# Swapping side chains on a minibinder for a DUF6933 protein

The target is a DUF6933 domain-containing protein from Eubacterium.

Target sequence: MQIGITIPLQKFLKTSSPPYGPPENLFYCWEAHVIFFQGKETLVAVNASSRFAVVLWGMTAVDWAGYPELLKEGIALGLSGEGYTGEQVQDYFERAGRLSVTKTHGRRPVAGLNRAVERLFGLTADVDKTRKYQALHSRFANEERCSVAGFPNKGCPRGFLEEDMKRAGILKQKEI

Starting minibinder: SMAKIKKQYFDAMKDAKSKDELKKIIFFFFMMFGGKESPDYKKIKKLFPQIDVSEVASEAEAALKEQ

Modelled complex:
Amino acid sequence: MQIGITIPLQKFLKTSSPPYGPPENLFYCWEAHVIFFQGKETLVAVNASSRFAVVLWGMTAVDWAGYPELLKEGIALGLSGEGYTGEQVQDYFERAGRLSVTKTHGRRPVAGLNRAVERLFGLTADVDKTRKYQALHSRFANEERCSVAGFPNKGCPRGFLEEDMKRAGILKQKEI
Amino acid sequence: SMAKIKKQYFDAMKDAKSKDELKKIIFFFFMMFGGKESPDYKKIKKLFPQIDVSEVASEAEAALKEQ
């Protein structure tokens, strides 16, 4: 699973520029960014294909030191929150492969990330201070009506994720 | 709503426990509201003379030009 980090996140982490990842299906790629949201450092990530968002609030120094694995855990929570089974979540990570940190995957995925961030700042609800993963804020971003390249119809990131899950063969396409 | 978000950032700057924390909050402010072009640039520079605010704004401006 490729985690593309934005230049602001790279500078925040004080790390060298990561490499470009190998060619990959954007469904197995994520764009990750840092914002200051409701008083805490916050990791925001979106799927590079569907724009499916995951929000981790209250990131500490320890959390940042292990952020790739923490984001993987956040993605698992996001998928489970959408009703995907543990087997489907595991199948996704098996197909996505080994975690790697890369450059971002292009202007369109980064535009999706920027849109998710704008959406979060538009929501007046307080974060759940007892949890790192923010289900309410993530869902709010994932229900936004939008058009995304690679999807023929207007929809939302939650729906585009489901289309990707079906195209990948993780979710069976039922006609009934 | 923008005024409320700006207030949140200024309150966080005032409550910062270290220079490093203050620099981070100022960096995030400039990422959100623009760097040296921000109407608040001179105000922040005046409020926090212990910080090289020009350097922090330049880092944020470089990051905003991300491709």

Every structure and binding outcome here was computed, and none was measured.

## 1. Q8K

Q8K was predicted to bind worse than the starting design, our first reference. Gln8, in the binder's first helix, had only grazed the target's Gln38. With a positively charged lysine there, the model could not place the binder reliably, which so faint a contact does not explain.

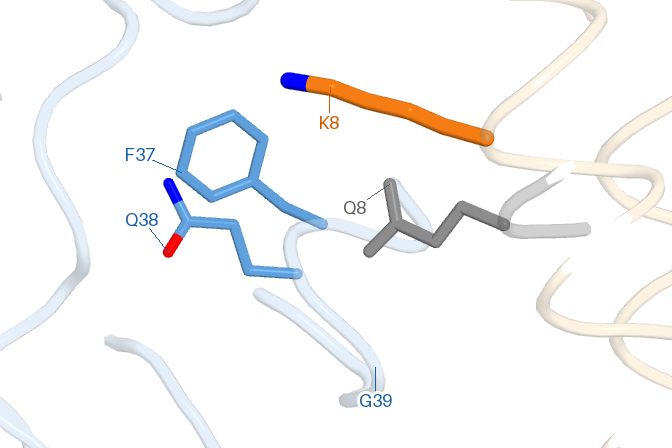
Q8K near target Phe37, Gln38 and Gly39, with the old side chain gray, the new one orange and target residues blue. Each close-up shows one of several predicted models, with close polar atoms joined by dashes; some don't hold up in repeat predictions, and the text doesn't count them.

## 2. F28D/E66D

Predicted binding was far worse for F28D/E66D. Phe28, in the binder's second helix, had nestled against target Phe12 and the strand residues Val34, Ile35 and Phe36, while Glu66, in the fourth helix, lay against target Ile7. No dependable complex emerged. A charge on that greasy patch was probably costly, though the swaps were not separated.

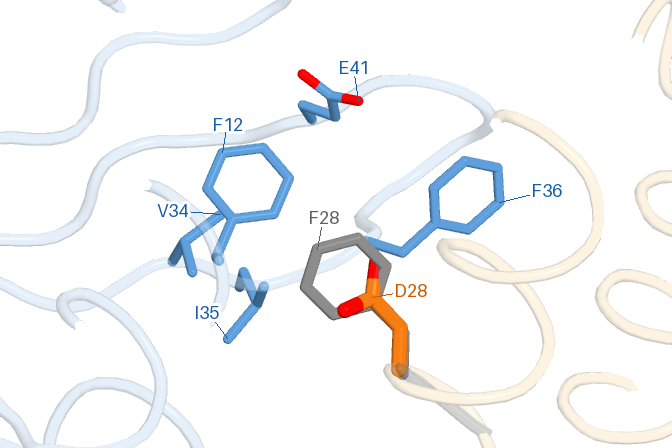
F28D laid onto the reference's pose, beside target Phe12, Val34, Ile35 and Phe36.

## 3. E66T

On its own, E66T was predicted to bind worse, and its placement was uncertain. Glutamate's long stem had rested on target Ile7. Threonine is shorter and uncharged, so lost reach or lost charge could have mattered.

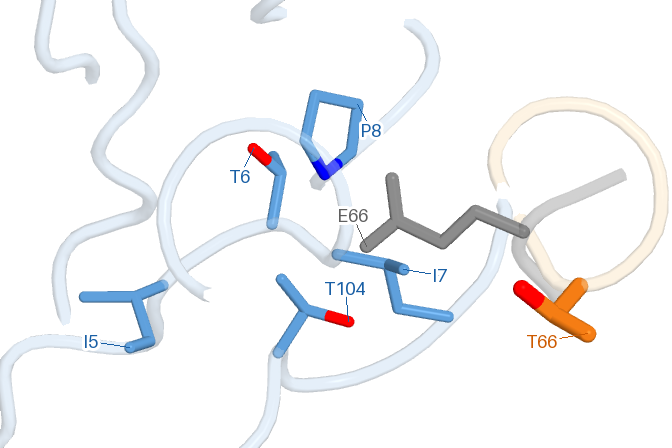
E66T near target Thr6, Ile7 and Pro8.

## 4. A12L/A63F

The pair A12L/A63F was predicted to bind far worse. Binder Ala12 had sat against target Phe36, and binder Ala63 against target Pro8 and Lys11. Both swaps added bulk where a methyl group already reached the target, so crowding at either site may explain why no clear pose formed.

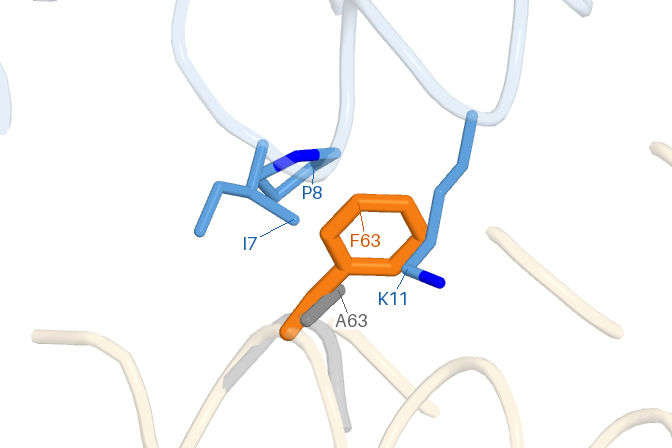
A63F laid onto the reference's pose, beside target Ile7, Pro8 and Lys11.

## 5. E59R

With E59R, predicted binding was worse and the docking unresolved. Glu59, in the binder's fourth helix, had brushed target Lys11. Reversing its charge may have turned a weak attraction into repulsion.

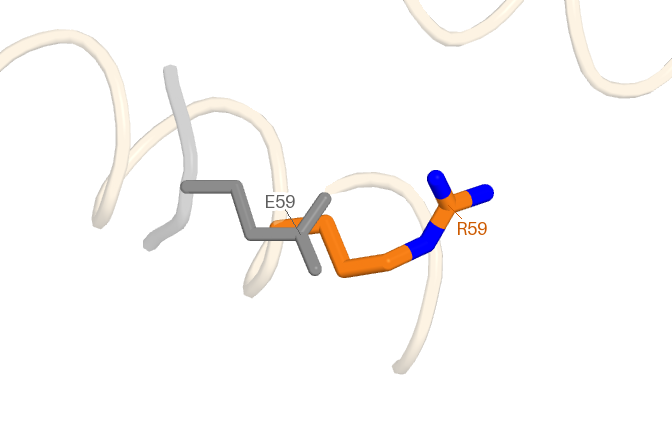
E59R, with no target residue close enough to be drawn.

## 6. F28Q

F28Q was predicted to bind far worse, without a trustworthy pose. Here the binder's Phe28 changed alone. Glutamine is neutral but polar, and presumably could not replace a flat ring against the target's hydrophobic side chains.

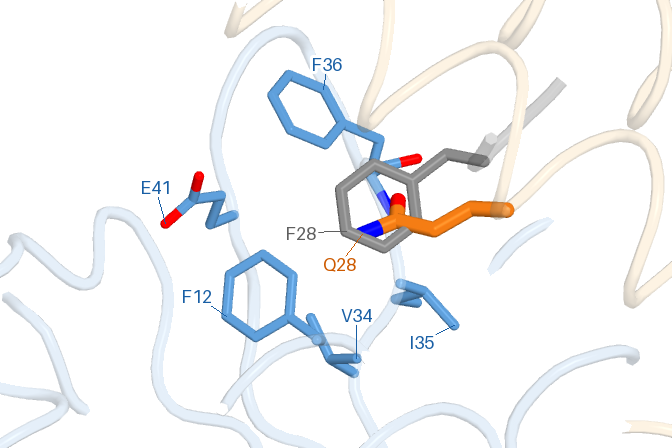
F28Q facing target Phe12, Val34, Ile35 and Phe36.

## 7. A62S/L64K

A62S/L64K was predicted to bind better and became the reference. Neither position, both in the binder's fourth helix, had made a steady contact with the target. Afterwards, Ser62 just reached target Lys11, and Lys64 still made none.

Nearby, binder Ala63 gained contact with target Ile7, and binder Gln67 with target Val110. The more polar pair may have settled the end of the helix differently, but neither swap could be credited alone.

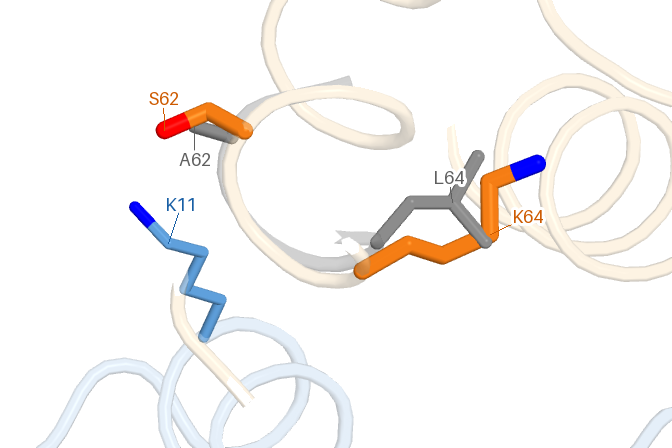
A62S/L64K, shown with target Lys11.

## 8. D20S/E66D

Against this new reference, D20S/E66D was predicted to bind worse and gave no reliable arrangement. Binder Asp20, in the second helix, had no lasting target contact, whereas Glu66 leaned on target Ile7. That made the shortening at 66 the likelier cause, though unproven.

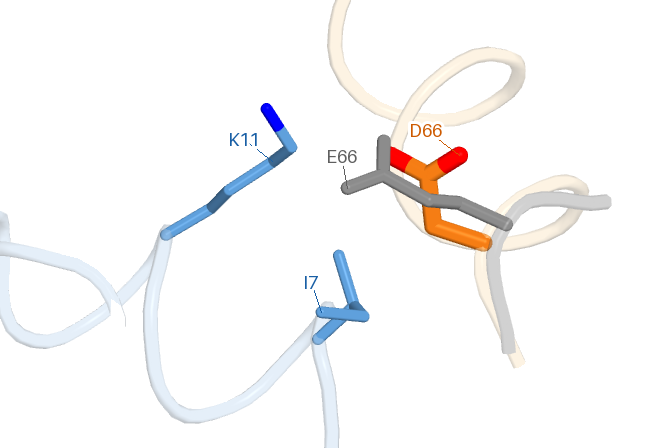
E66D beside target Ile7 and Lys11.

## 9. A12D

The model predicted far worse binding for A12D and found no convincing complex. Ala12, in the binder's first helix, had fitted against target Phe36. Aspartate is larger and charged, and probably suited that close, nonpolar spot poorly.

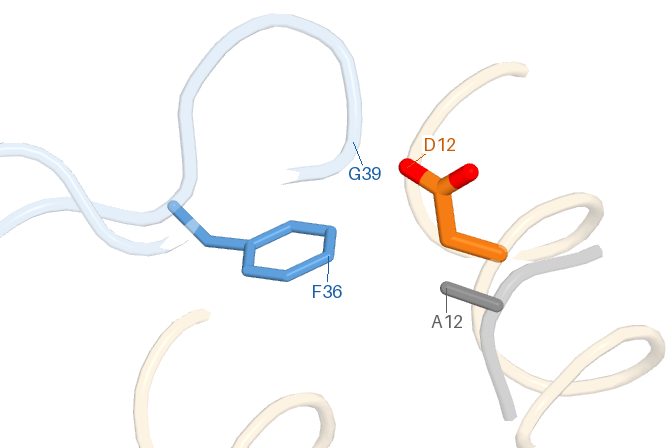
A12D near target Phe36 and Gly39.

## 10. F28M/Q67L

F28M/Q67L was predicted to bind far worse, leaving the pose in doubt. Methionine kept binder position 28 hydrophobic but removed its ring. Gln67, the binder's last residue, had touched target Thr6 and Val110 and hydrogen-bonded to target Thr104 and the backbone of Ile7. Leucine's side chain cannot form hydrogen bonds, so either swap could have hurt.

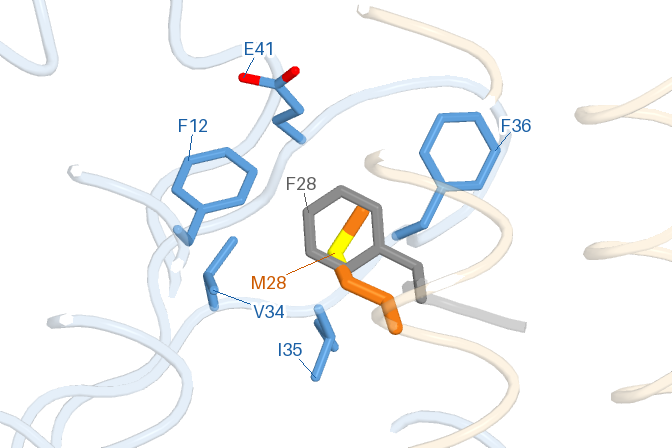
F28M among target Phe12, Val34, Ile35, Phe36 and Glu41.

## 11. F28R/M31L

For F28R/M31L, predicted binding was far worse, with no secure placement. Arginine brought a charge to the patch that binder Phe28 had covered. One turn along, branched leucine replaced the flexible Met31, which had rested on target Pro8. This design could not divide the cost between them.

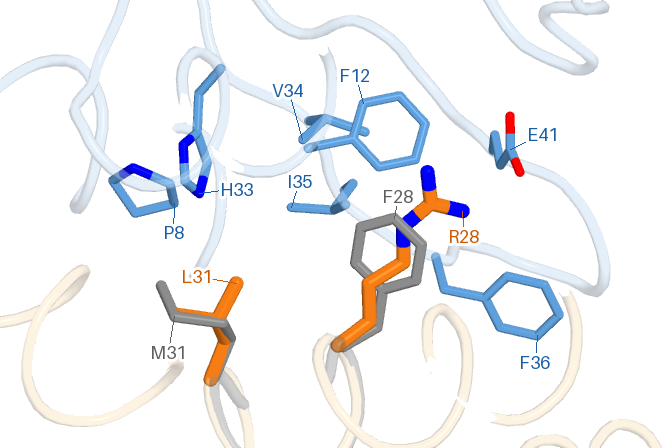
F28R/M31L laid onto the reference's pose, with target Pro8, Phe12, Val34 and Phe36.

## 12. F28R

F28R alone was also predicted to bind far worse, so it needed no help from M31L. Binder Phe28 had touched target Glu41, a conceivable partner for arginine, yet no firm pose appeared. The hydrophobic neighbors apparently counted for more.

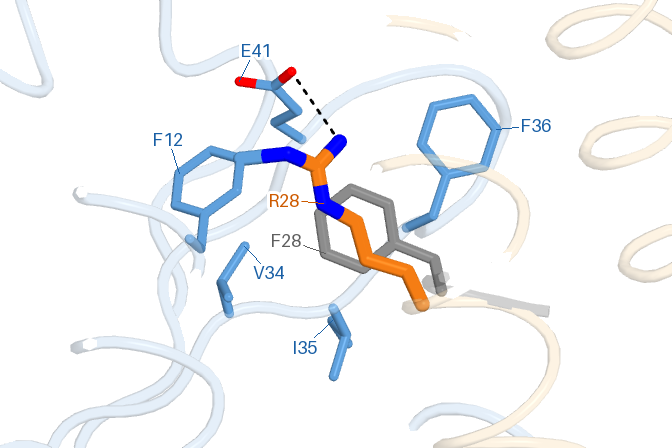
F28R beside target Phe12, Val34, Phe36 and Glu41.

## 13. F27I

F27I was predicted to bind far worse, and its position on the target was unclear. Phe27, in the binder's second helix, had lain against target Pro8. Aromatic faces pair well with proline rings, and the smaller, branched isoleucine probably offered too little surface.

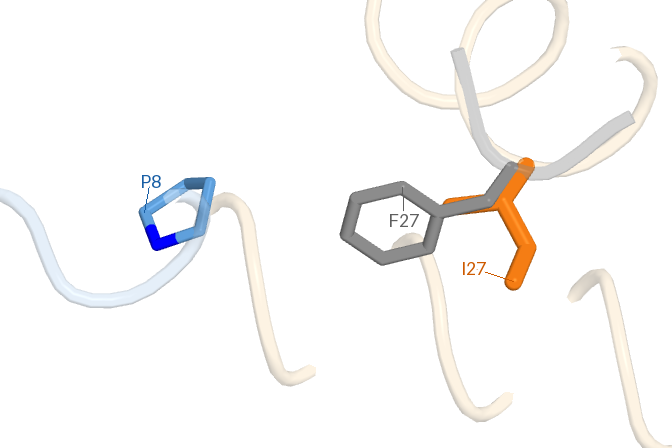
F27I next to target Pro8.

## 14. F27W

F27W was predicted to bind far better and became the reference, keeping A62S/L64K. Binder Trp27 preserved the contact with target Pro8 and also reached target Phe12. Its broader ring system plausibly covered more of that helix's hydrophobic face.

The binder's tail adjusted too. Gln67 gained packing against target Ile7 and Pro8 but lost its hydrogen bond to target Thr104, and Ala63 let go of Ile7.

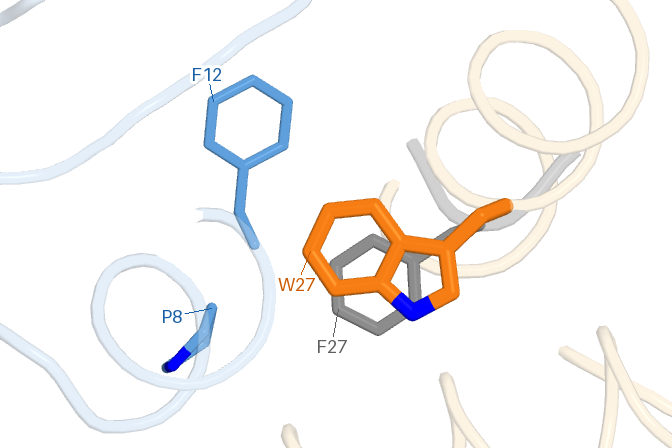
F27W with target Pro8 and Phe12.

## 15. F28I/A63S

Predicted binding was far worse with F28I/A63S, and no credible pose remained. Isoleucine removed the binder's ring from beside target Phe12 and Phe36, while serine added a hydroxyl where binder Ala63 had met target Pro8. The result fitted a need for phenylalanine at 28, although serine may have contributed.

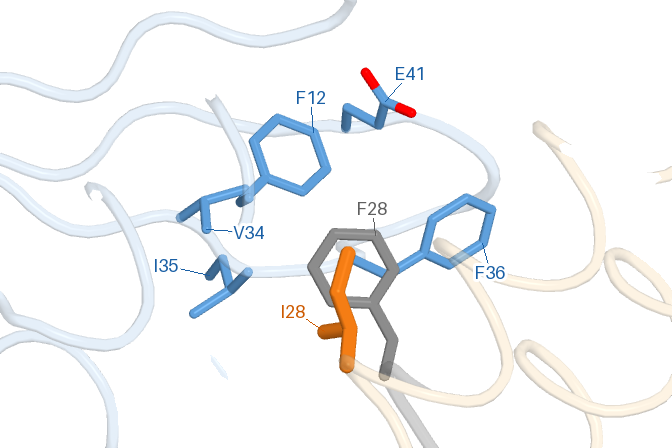
F28I facing target Phe12, Val34, Ile35 and Phe36.

## 16. I5L/E66D

I5L/E66D was predicted to bind worse. Leu5, in the binder's first helix, touched target Phe121 as isoleucine had. Binder Asp66 still met target Ile7 but lacked Glu66's salt bridge to target Lys11. Binder Gln67 also lost its contact with target Thr6 and its hydrogen bond to Ile7's backbone. These losses pointed to the shorter acid, without clearing leucine.

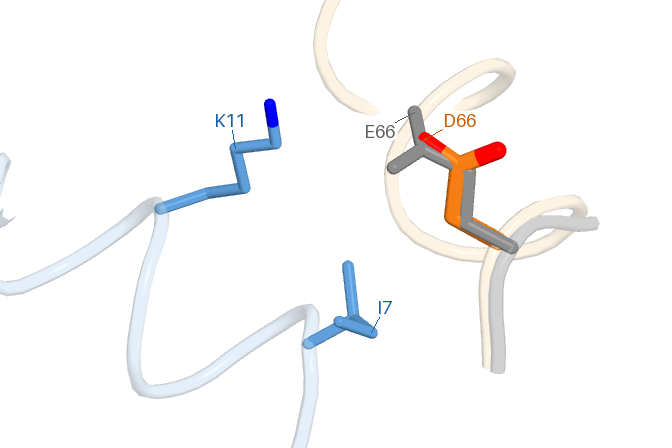
E66D with target Ile7 and Lys11.

## 17. M2K/I5V

M2K/I5V was predicted to bind about as well as the reference, and was not kept. Binder position 2 had no steady target contact before or after. The smaller Val5 still reached target Phe121, suggesting some latitude in size there.

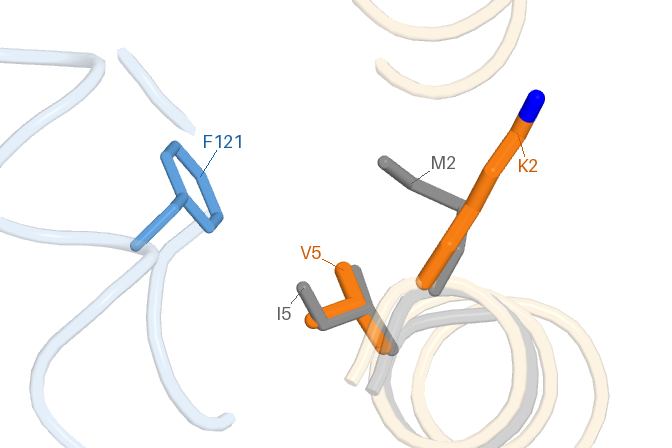
M2K/I5V, shown with target Phe121.

## 18. E66V

E66V was predicted to bind worse. Binder Val66 kept the contact with target Ile7, but the salt bridge to target Lys11 vanished, as did binder Gln67's hydrogen bond to Ile7's backbone. Together with threonine and aspartate, valine suggested that this position benefits from both length and negative charge.

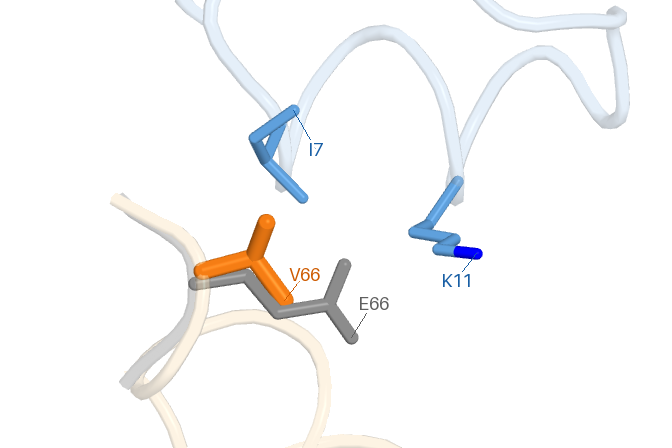
E66V alongside target Ile7 and Lys11.

## What this target wants

The best was design 14, carrying F27W/A62S/L64K. It was predicted to bind far better than the start, with a confidently modelled interface.

Final sequence: SMAKIKKQYFDAMKDAKSKDELKKIIWFFFMMFGGKESPDYKKIKKLFPQIDVSEVASEAESAKKEQ

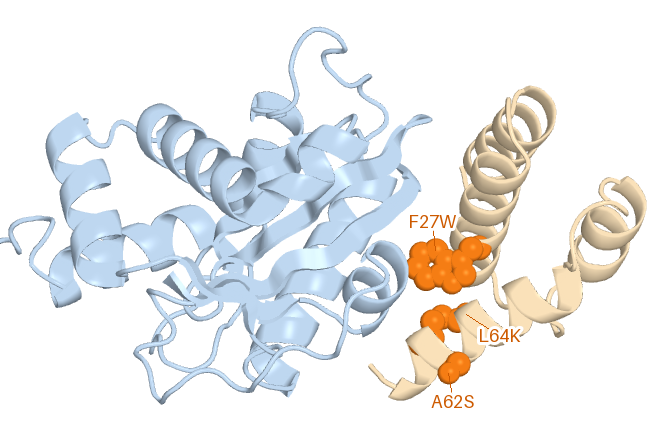
The final complex, with the target pale blue, the binder pale orange and the changed side chains as orange spheres.

The predictions favor two aromatic residues on the binder's second helix: tryptophan at 27 over target Pro8 and Phe12, and phenylalanine at 28 against target Phe12 and the Val34–Phe36 strand. They also favor small alanines at binder positions 12 and 63, and a long, acidic glutamate at 66 that spans target Ile7 and Lys11. Ser62 and Lys64 were favored as a pair, and position 5 tolerated isoleucine or valine against target Phe121.

Other modelled contacts were never tested singly. Binder Tyr9 and Gln67 hydrogen-bonded to the target backbone at Phe36 and Ile7, respectively, and binder Lys24 formed a salt bridge with target Glu41. Binder Ile25, Met31 and Met32 covered target Phe36, Pro8 and Phe121, in that order.

The predictions argue against removing either aromatic ring, enlarging or charging the snug alanines, shortening Glu66, or placing a positive charge at binder position 8 or 59.